Designing a minibinder against PET54

A tryptophan on a strand of the yeast protein PET54 offers a broad aromatic surface to a binder. The starting design, a helical minibinder of 102 residues, lays its first helix across it. Every structure and every conclusion about binding here comes from computational prediction, not measurement.

Target sequence: MKASSKAIKLVLDHLKSTGRVLGSVESGNSATISEKTASVNKQQQLQEKKPSVLQYRSYNPYLVKEDFLSILPENLYKKRGQFTNELDFQLMKVRDPKYFQFKDQYYLFFNDYNSLTEYIKLTKHSRINKIRVKMTPLAQPLPTLLTKLQRYSKNLYNAFRSSEQYFEGLNEKVDVSGEFTTNQLRSILDSVEEIENKSVLVWNIPTKLRSHDILNYFWFYNIRSSFKIYWDDEMKRNLRFISFENSHDAYRFKRNYHGLLAKELLTLSEKGDAADYSLEMDDSKILIEHLSE

Starting binder: SDEVRYLLERARFLLMYAQWLIRFAEYEADQGDYETAIELFNEALEILEKALDLLDQARKKAEELGDPSLAEKIRDLMKEAREKLEEAEELIQRAEQMLKEK

The predicted pose of the binder on its target:
Amino acid sequence: MKASSKAIKLVLDHLKSTGRVLGSVESGNSATISEKTASVNKQQQLQEKKPSVLQYRSYNPYLVKEDFLSILPENLYKKRGQFTNELDFQLMKVRDPKYFQFKDQYYLFFNDYNSLTEYIKLTKHSRINKIRVKMTPLAQPLPTLLTKLQRYSKNLYNAFRSSEQYFEGLNEKVDVSGEFTTNQLRSILDSVEEIENKSVLVWNIPTKLRSHDILNYFWFYNIRSSFKIYWDDEMKRNLRFISFENSHDAYRFKRNYHGLLAKELLTLSEKGDAADYSLEMDDSKILIEHLSE
Amino acid sequence: SDEVRYLLERARFLLMYAQWLIRFAEYEADQGDYETAIELFNEALEILEKALDLLDQARKKAEELGDPSLAEKIRDLMKEAREKLEEAEELIQRAEQMLKEK
Repeated sequence: MKASSKAIKLVLDHLKSTGRVLGSVESGNSATISEKTASVNKQQQLQEKKPSVLQYRSYNPYLVKEDFLSILPENLYKKRGQFTNELDFQLMKVRDPKYFQFKDQYYLFFNDYNSLTEYIKLTKHSRINKIRVKMTPLAQPLPTLLTKLQRYSKNLYNAFRSSEQYFEGLNEKVDVSGEFTTNQLRSILDSVEEIENKSVLVWNIPTKLRSHDILNYFWFYNIRSSFKIYWDDEMKRNLRFISFENSHDAYRFKRNYHGLLAKELLTLSEKGDAADYSLEMDDSKILIEHLSE
Repeated sequence: SDEVRYLLERARFLLMYAQWLIRFAEYEADQGDYETAIELFNEALEILEKALDLLDQARKKAEELGDPSLAEKIRDLMKEAREKLEEAEELIQRAEQMLKEK
């Protein structure tokens, strides 16, 4: 259990840091962020110790909220000619807190447990892309979930700011103090979504390109930060985080460069020097994942 | 202990990359570009084979350190990686058939 426990511990060790703006969540003040209606009965109160979160496992990273709404019964979907969000939930791709890689699962965050239960009932026999839906309530207690998501949020915020903050913050403790509430959870999700909308993960930009080269080549895209999160010298593969000042540039960047051969990026340099490019033995494609997609 | 951790970090990274390659290859196949899909699937196989090699090294080291619980967890991860490798091989065969019919 040690190395697996140590990988989890590395994530938890990276949760040491506190005090960054989006990583700081106000606790204990619930007066401005309302709970659900006061009509919660005693059985409902017992269920509120569990987060109202459904887990959906899927290899498909391209699912959006509409995919989860469209499997509701047709009468709910087309009532009075409009698609309704009355089963209000937030959708989140679950990502690794260090490399931000999709973990083959989604969380659906509901306002209360009754809504979660109703969604399960309504979708029990539904399919997404011909795959039978199996929605499982998340078993983790709320404090465990909040700590995990705060670690992710802090790492993401630090990466959005700079490589130095990201790498410095990996070992810093995350301070999740006070009461653990669903309002804190929603605040974290909103902060994460804003940053994810402006961020991409990029595989296989040639390793000889430094951050300033990236900024110069892509000056038109208003890049906020760009750095390699990980690289493997033996396999000659790398993963780069790139954040933008706005979400349109993130989407445009993916649209224009996803699937491009890495060598074609080098030919966009002002010189087009074939001698420098001849040291490159790799016909790898540049692969881009938008974090919000 | 540090060696096992390093091997697992590398293997985890390679597994994530292989999974990304498979997702992209499936997208390309769906768009009808079976040649590109086959190239990406074959790269995923190479990456998965390397990841399995790293995991096997980590498993052996965990057994040498007397940690059978860790070795078993690594075996479970290896089983998952082999399943992905078999899936990729099946996808290659389907893409090759589609390419011939095109």

Each step makes mutations in the baseline, the best binder so far.

Step 1 changes glutamate 28 to leucine and threonine 36 to aspartate. Glu28 has no lasting target contact, and Thr36 grazes target Lys285. Is this favourable for binding?

Prediction: Yes, favourable, and both mutations are kept. The binder shifts, but neither new residue holds on to the target, so the contacts leave the gain unexplained.

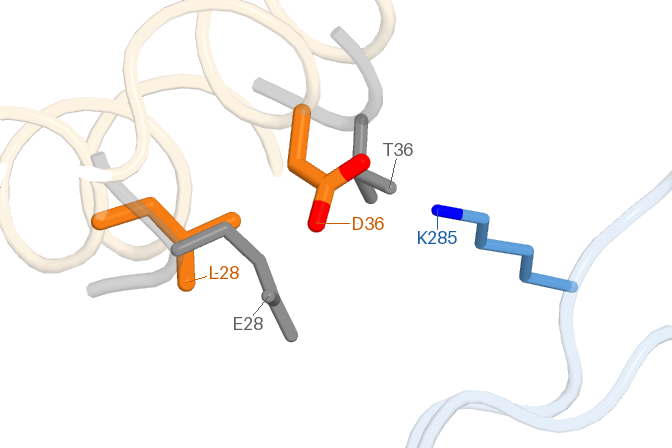
Threonine 36 to aspartate and glutamate 28 to leucine, with old side chains gray, new ones orange and target Lys285 blue. In every panel, a dashed line is a polar contact in that particular model; some don't hold up in repeat predictions, and the text doesn't count them.

Step 2 changes methionine 16 to phenylalanine, aspartate 36 to threonine and lysine 102 to arginine. Only Met16 engages the target, at Tyr99 and Gln101. How is binding affected?

Prediction: It isn't, really, and the baseline stays. Phe16 adds target His14 and Asp96, but contacts lost elsewhere, including binder Glu39's salt bridge to target Lys285, may offset that.

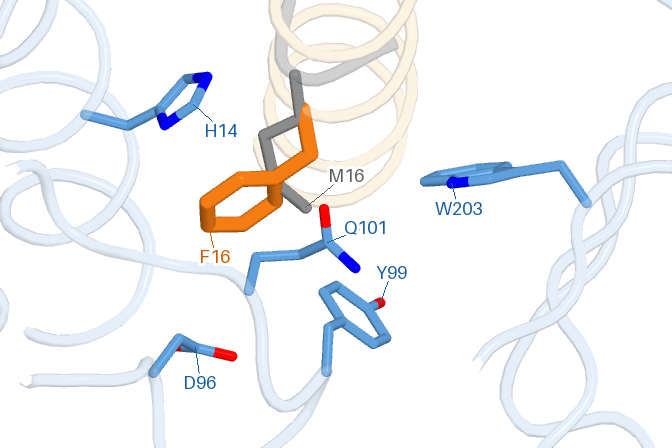
Methionine 16 to phenylalanine, with target His14, Asp96, Tyr99 and Gln101.

Step 3 changes tryptophan 20 to phenylalanine and aspartate 36 to threonine. Trp20 lies against target Trp203, Leu287 and Glu289, hydrogen bonding to the last; Asp36 has no steady partner. Does this variant outperform the baseline?

Prediction: It does, and replaces it. Phe20 keeps target Trp203 and Leu287 without the hydrogen bond, and Thr36 brushes target Lys285. Neither mutation can be credited alone.

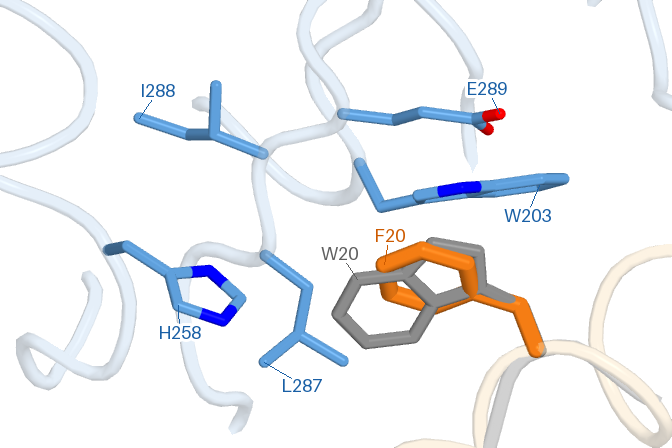
Tryptophan 20 to phenylalanine, the old binder overlaid on the new pose, with target Trp203, Leu287 and Glu289.

Step 4 changes phenylalanine 20 to tryptophan and isoleucine 47 to tyrosine. Phe20 rests on target Trp203 and Leu287, while Ile47 skims target Met235 and Arg237. Will this bind worse?

Prediction: Yes, far worse, and both are dropped. No reliable bound arrangement emerges. Since earlier designs accommodate Trp20, the bulky Tyr47 is the likelier cause.

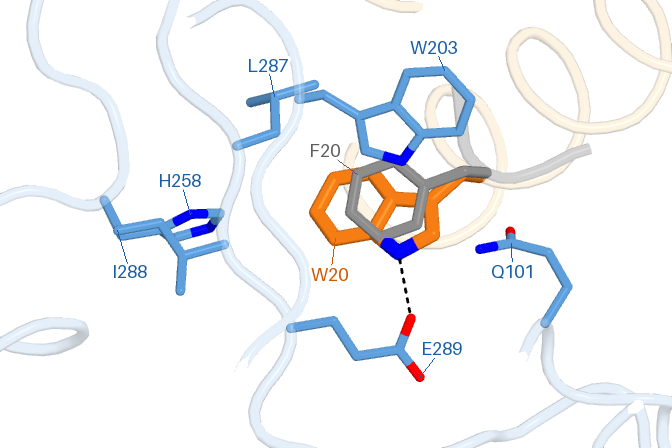
Phenylalanine 20 to tryptophan, with target Trp203, Leu287 and Glu289.

Step 5 again changes phenylalanine 20 to tryptophan, now with aspartate 53 to lysine. Unlike Phe20, Asp53 makes no stable target contact. Is this pairing favourable?

Prediction: Yes, favourable, and both carry forward. Trp20 regains its hydrogen bond to target Glu289, which phenylalanine cannot donate. That may help, although Lys53 could contribute without touching the target.

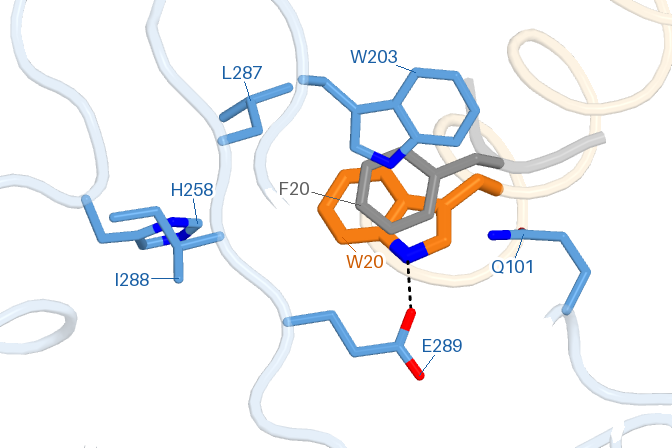
Phenylalanine 20 to tryptophan, with target Trp203, His258, Leu287 and Glu289.

Step 6 changes methionine 16 to phenylalanine, arginine 23 to histidine and lysine 53 to aspartate. Met16 meets target Tyr99 and Gln101; Arg23 meets target Pro61 and Phe102 and pairs with Asp104; Lys53 is unengaged. How is binding affected?

Prediction: Negatively, so the baseline stays. Phe16 and Asp53 gain contacts, and His23 reaches target Tyr59 and Pro61, but the salt bridge to Asp104 disappears. The shorter, mostly neutral histidine may be responsible.

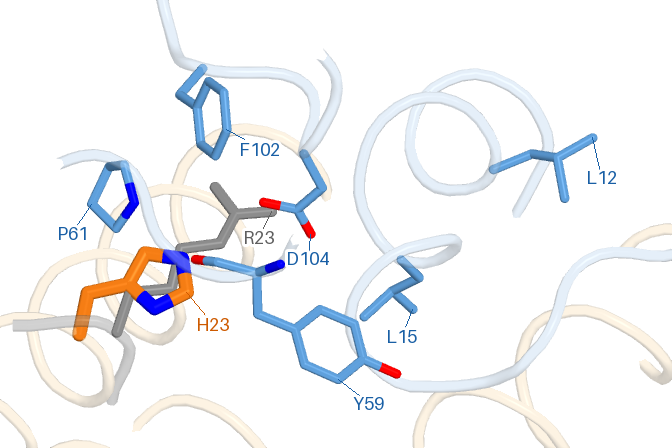
Arginine 23 to histidine, with target Tyr59, Pro61, Phe102 and Asp104.

Step 7 changes isoleucine 47 to leucine and lysine 53 to aspartate. Ile47 leans on target Arg237, and Lys53 remains unengaged. Does this outperform the baseline?

Prediction: It does, slightly, and both are kept. Leu47 only grazes target Met235 and Arg237. Binder Lys50 recovers a salt bridge to target Glu234, perhaps helping, though other contacts are lost.

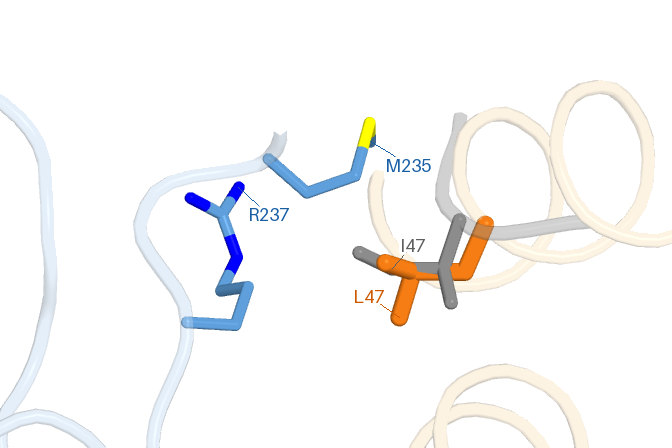
Isoleucine 47 to leucine, with target Met235 and Arg237.

Step 8 changes tryptophan 20 to tyrosine and arginine 23 to tyrosine. Trp20 contacts target Trp203, Leu287 and Glu289; Arg23 contacts target Tyr59, Pro61 and Asp104. Will this bind worse?

Prediction: Yes, far worse, and neither is kept. Tyr20 still hydrogen bonds to target Glu289 but leaves Trp203 and Leu287, and both tyrosines settle on target Pro61 and Tyr62. Losing that packing and the Asp104 salt bridge probably outweighs the additions.

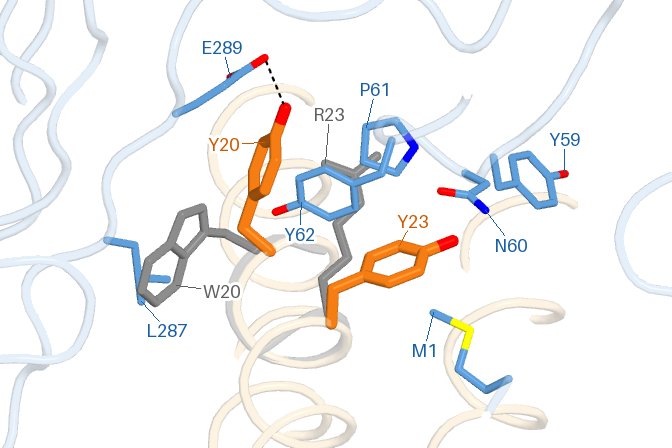
Arginine 23 to tyrosine and tryptophan 20 to tyrosine, the old binder overlaid on the new pose, with target Pro61, Tyr62 and Glu289.

Step 9 changes arginine 10 to tyrosine and leucine 15 to isoleucine. Arg10 forms salt bridges with target Asp232 and Glu234; Leu15 brushes target Val11 and Leu15. Is this favourable?

Prediction: No, highly unfavourable, and the baseline stands. The binder cannot be placed with confidence. Tyrosine lacks the charge to complement those acids, and isoleucine, branched near the backbone, may also weaken the helix.

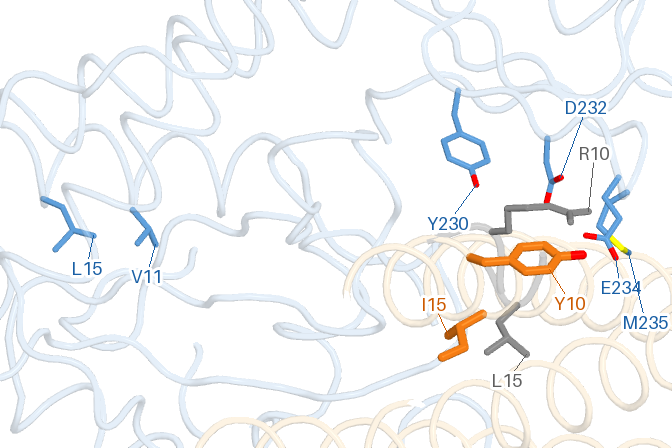
Arginine 10 to tyrosine and leucine 15 to isoleucine, with target Val11, Leu15, Asp232 and Glu234.

Step 10 changes leucine 14 to isoleucine and leucine 47 to isoleucine. Leu14 sits against target Met235, and Leu47 lightly touches target Met235 and Arg237. How is binding affected?

Prediction: Negatively, so both are discarded. Ile14 still meets target Met235 and Ile47 grazes target Arg237, but binder Lys50 loses its salt bridge. The altered branching may seat the helices less well.

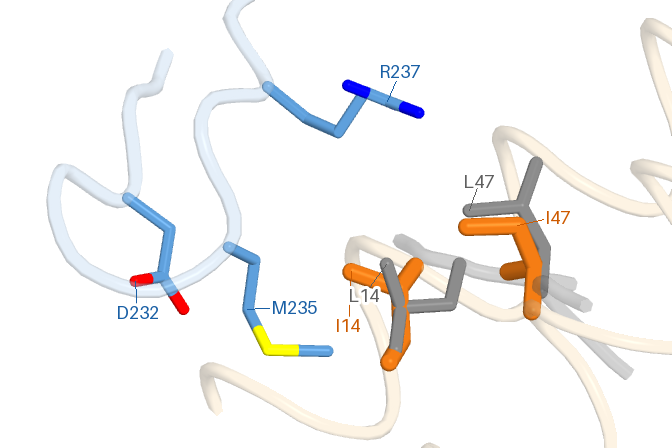
Leucine 14 to isoleucine and leucine 47 to isoleucine, with target Asp232, Met235 and Arg237.

Step 11 changes leucine 47 to isoleucine and lysine 102 to arginine. Leu47 skims target Met235 and Arg237; the terminal Lys102 has no steady partner. Does this outperform the baseline?

Prediction: It does, and both carry forward. The new residues' contacts are essentially unchanged and do not explain why. Because Ile47 appears here too, Ile14 looks the likelier liability in step 10.

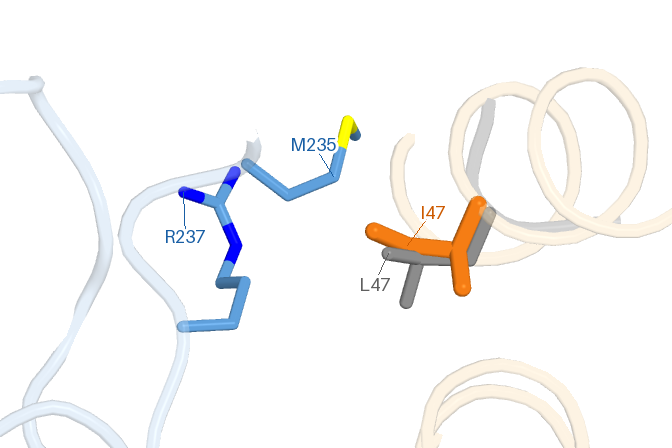
Leucine 47 to isoleucine, with target Met235 and Arg237.

Step 12 changes phenylalanine 24 to tryptophan and arginine 102 to lysine. Phe24 rests on target His258, while Arg102 lies outside the interface. Will this bind worse?

Prediction: Yes, worse, and the baseline stays. Trp24 adds target Tyr62 and a hydrogen bond to His258, yet binder Arg23 comes off target Pro61. The larger ring may disturb its neighbour.

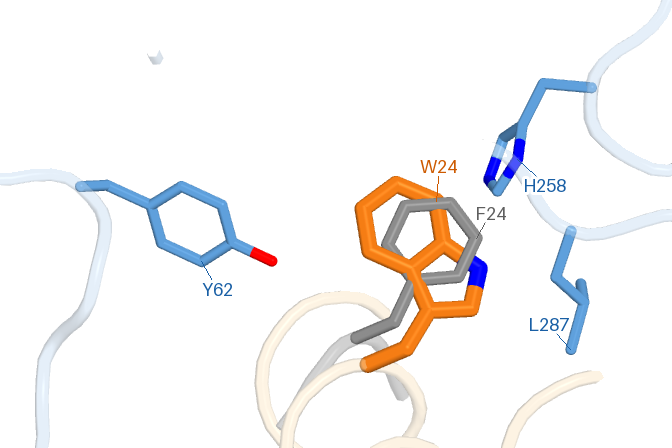
Phenylalanine 24 to tryptophan, with target Tyr62, His258 and Leu287.

Step 13 changes arginine 10 to lysine and arginine 23 to tryptophan. Arg10 pairs with target Asp232 and Glu234; Arg23 pairs with target Asp104 and touches Pro61. Is this favourable?

Prediction: No, highly unfavourable, and both are dropped. No dependable pose is found. Tryptophan cannot form a salt bridge, and lysine may span the acids less well than arginine, so either could be at fault.

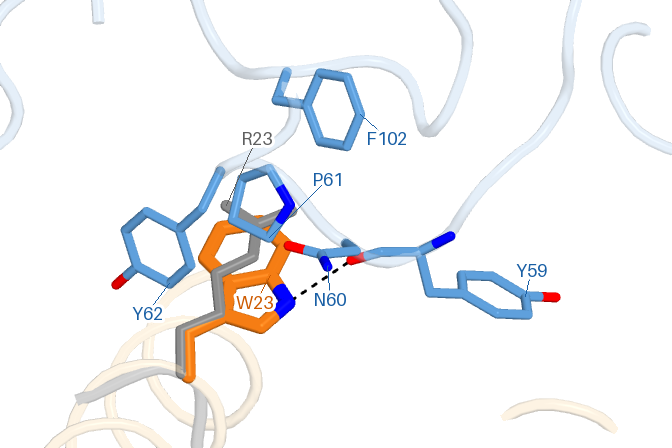
Arginine 23 to tryptophan, the old binder overlaid on the new pose, with target Tyr59, Pro61 and Phe102.

Step 14 changes methionine 16 to leucine and glutamine 19 to lysine. Met16 lies on target Tyr99 and Gln101; Gln19 now has no regular target contact. How is binding affected?

Prediction: Negatively, so neither is kept. Leu16 retains methionine's partners and Lys19 reaches target Ile8, while binder Phe13 leaves target Asp232. These contacts offer no clear cause.

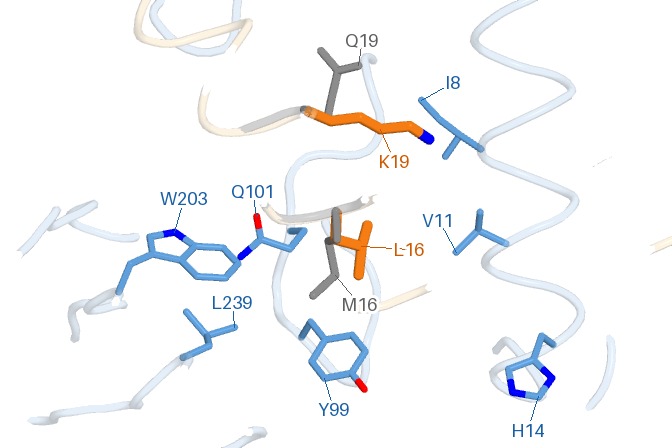
Methionine 16 to leucine and glutamine 19 to lysine, with target Ile8, Tyr99 and Gln101.

Step 15 changes tyrosine 6 to glutamate, methionine 16 to phenylalanine and arginine 102 to lysine. Only Met16 consistently touches the target, at Tyr99 and Gln101. Does this outperform the baseline?

Prediction: No, it falls far short and is discarded. Phe16 adds target Asp96, while Glu6 and Lys102 stay unengaged. Since Phe16 also appears in the neutral step 2, Glu6 may contribute, though contacts do not show how.

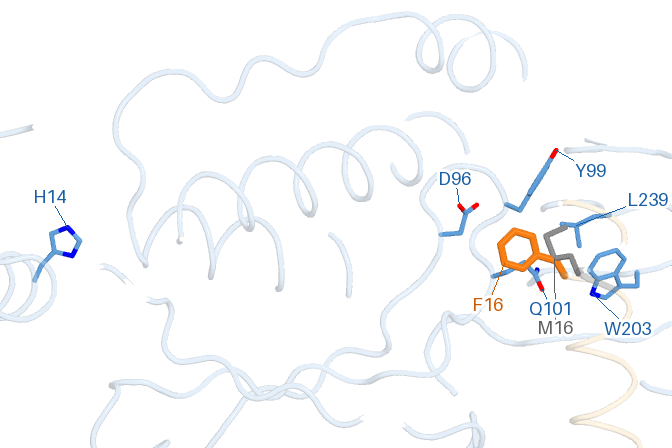
Methionine 16 to phenylalanine, with target Asp96, Tyr99 and Gln101.

Step 16 changes glutamate 9 to aspartate and arginine 102 to lysine. Glu9 just reaches target Tyr230, and Arg102 is unengaged. Will this bind worse?

Prediction: No, about equally, and the baseline stays. Asp9 settles against target Tyr230, suggesting that this position tolerates either acid.

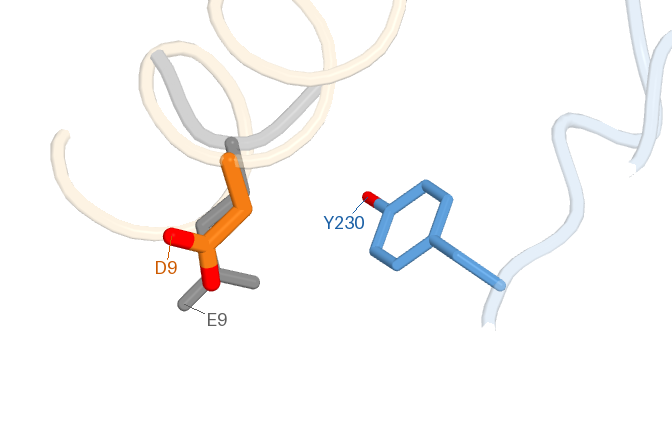
Glutamate 9 to aspartate, with target Tyr230.

Step 17 changes glutamate 46 to tyrosine and arginine 102 to lysine. Neither old residue keeps contact with the target. Is this favourable?

Prediction: Yes, slightly, and both are kept. Tyr46 lies against target Met235, while binder Lys50 loses its salt bridge to target Glu234. An aromatic ring suits methionine's nonpolar side chain, which may narrowly outweigh that loss.

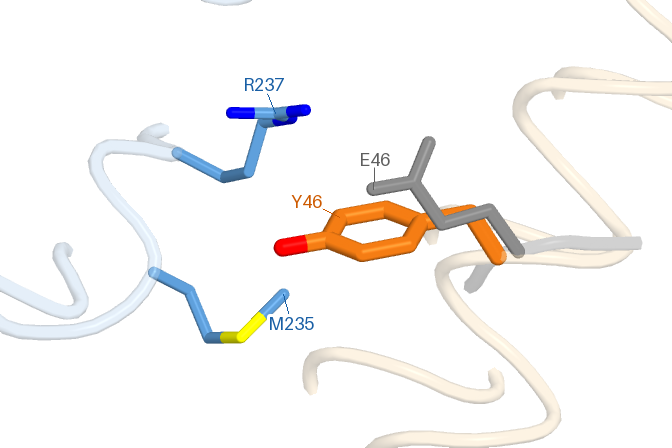
Glutamate 46 to tyrosine, with target Met235 and Arg237.

The design from step 17 is the best overall: SDEVRYLLERARFLLMYAQWLIRFAEYLADQGDYETAIELFNEALYILEKALDLLDQARKKAEELGDPSLAEKIRDLMKEAREKLEEAEELIQRAEQMLKEK

It is predicted to bind far better than the start, with a confidently modelled interface. After the reversals, its only net mutations are glutamate 28 to leucine and glutamate 46 to tyrosine.

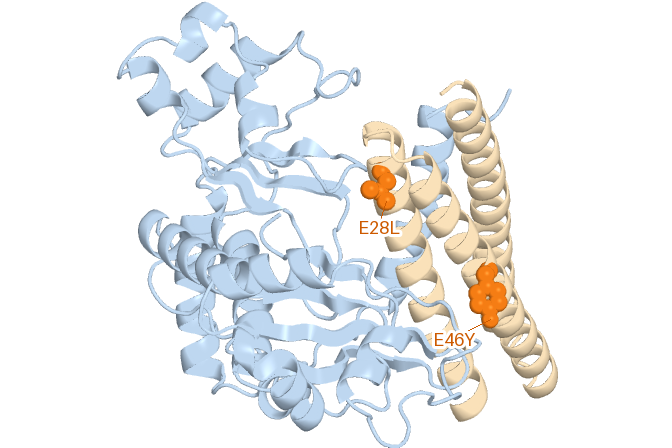
The final complex, target pale blue and binder pale orange, with side chains that differ from the start as orange spheres.

The predictions favour a first helix that surrounds target Trp203 with Phe13, Met16, Tyr17 and Trp20. Binder Phe13 and Tyr17 are never varied, so their importance is inferred from contacts. Position 20 accepts tryptophan or phenylalanine, with tryptophan adding a hydrogen bond to target Glu289. Arginines flank this patch: binder Arg10 pairs with target Asp232 and Glu234, and binder Arg23 with target Asp104. Binder Leu14 and Tyr46 cover target Met235, binder Glu43 and Ile47 meet target Arg237, and binder Glu39 pairs with target Lys285.

The predictions argue against replacing either arginine, enlarging binder positions 24 or 47, or putting isoleucine at 14, and show no advantage in replacing Met16. Each caution rests on mutations made in combination. Extra contacts alone are a poor guide, since several variants gain them and are still predicted to bind worse.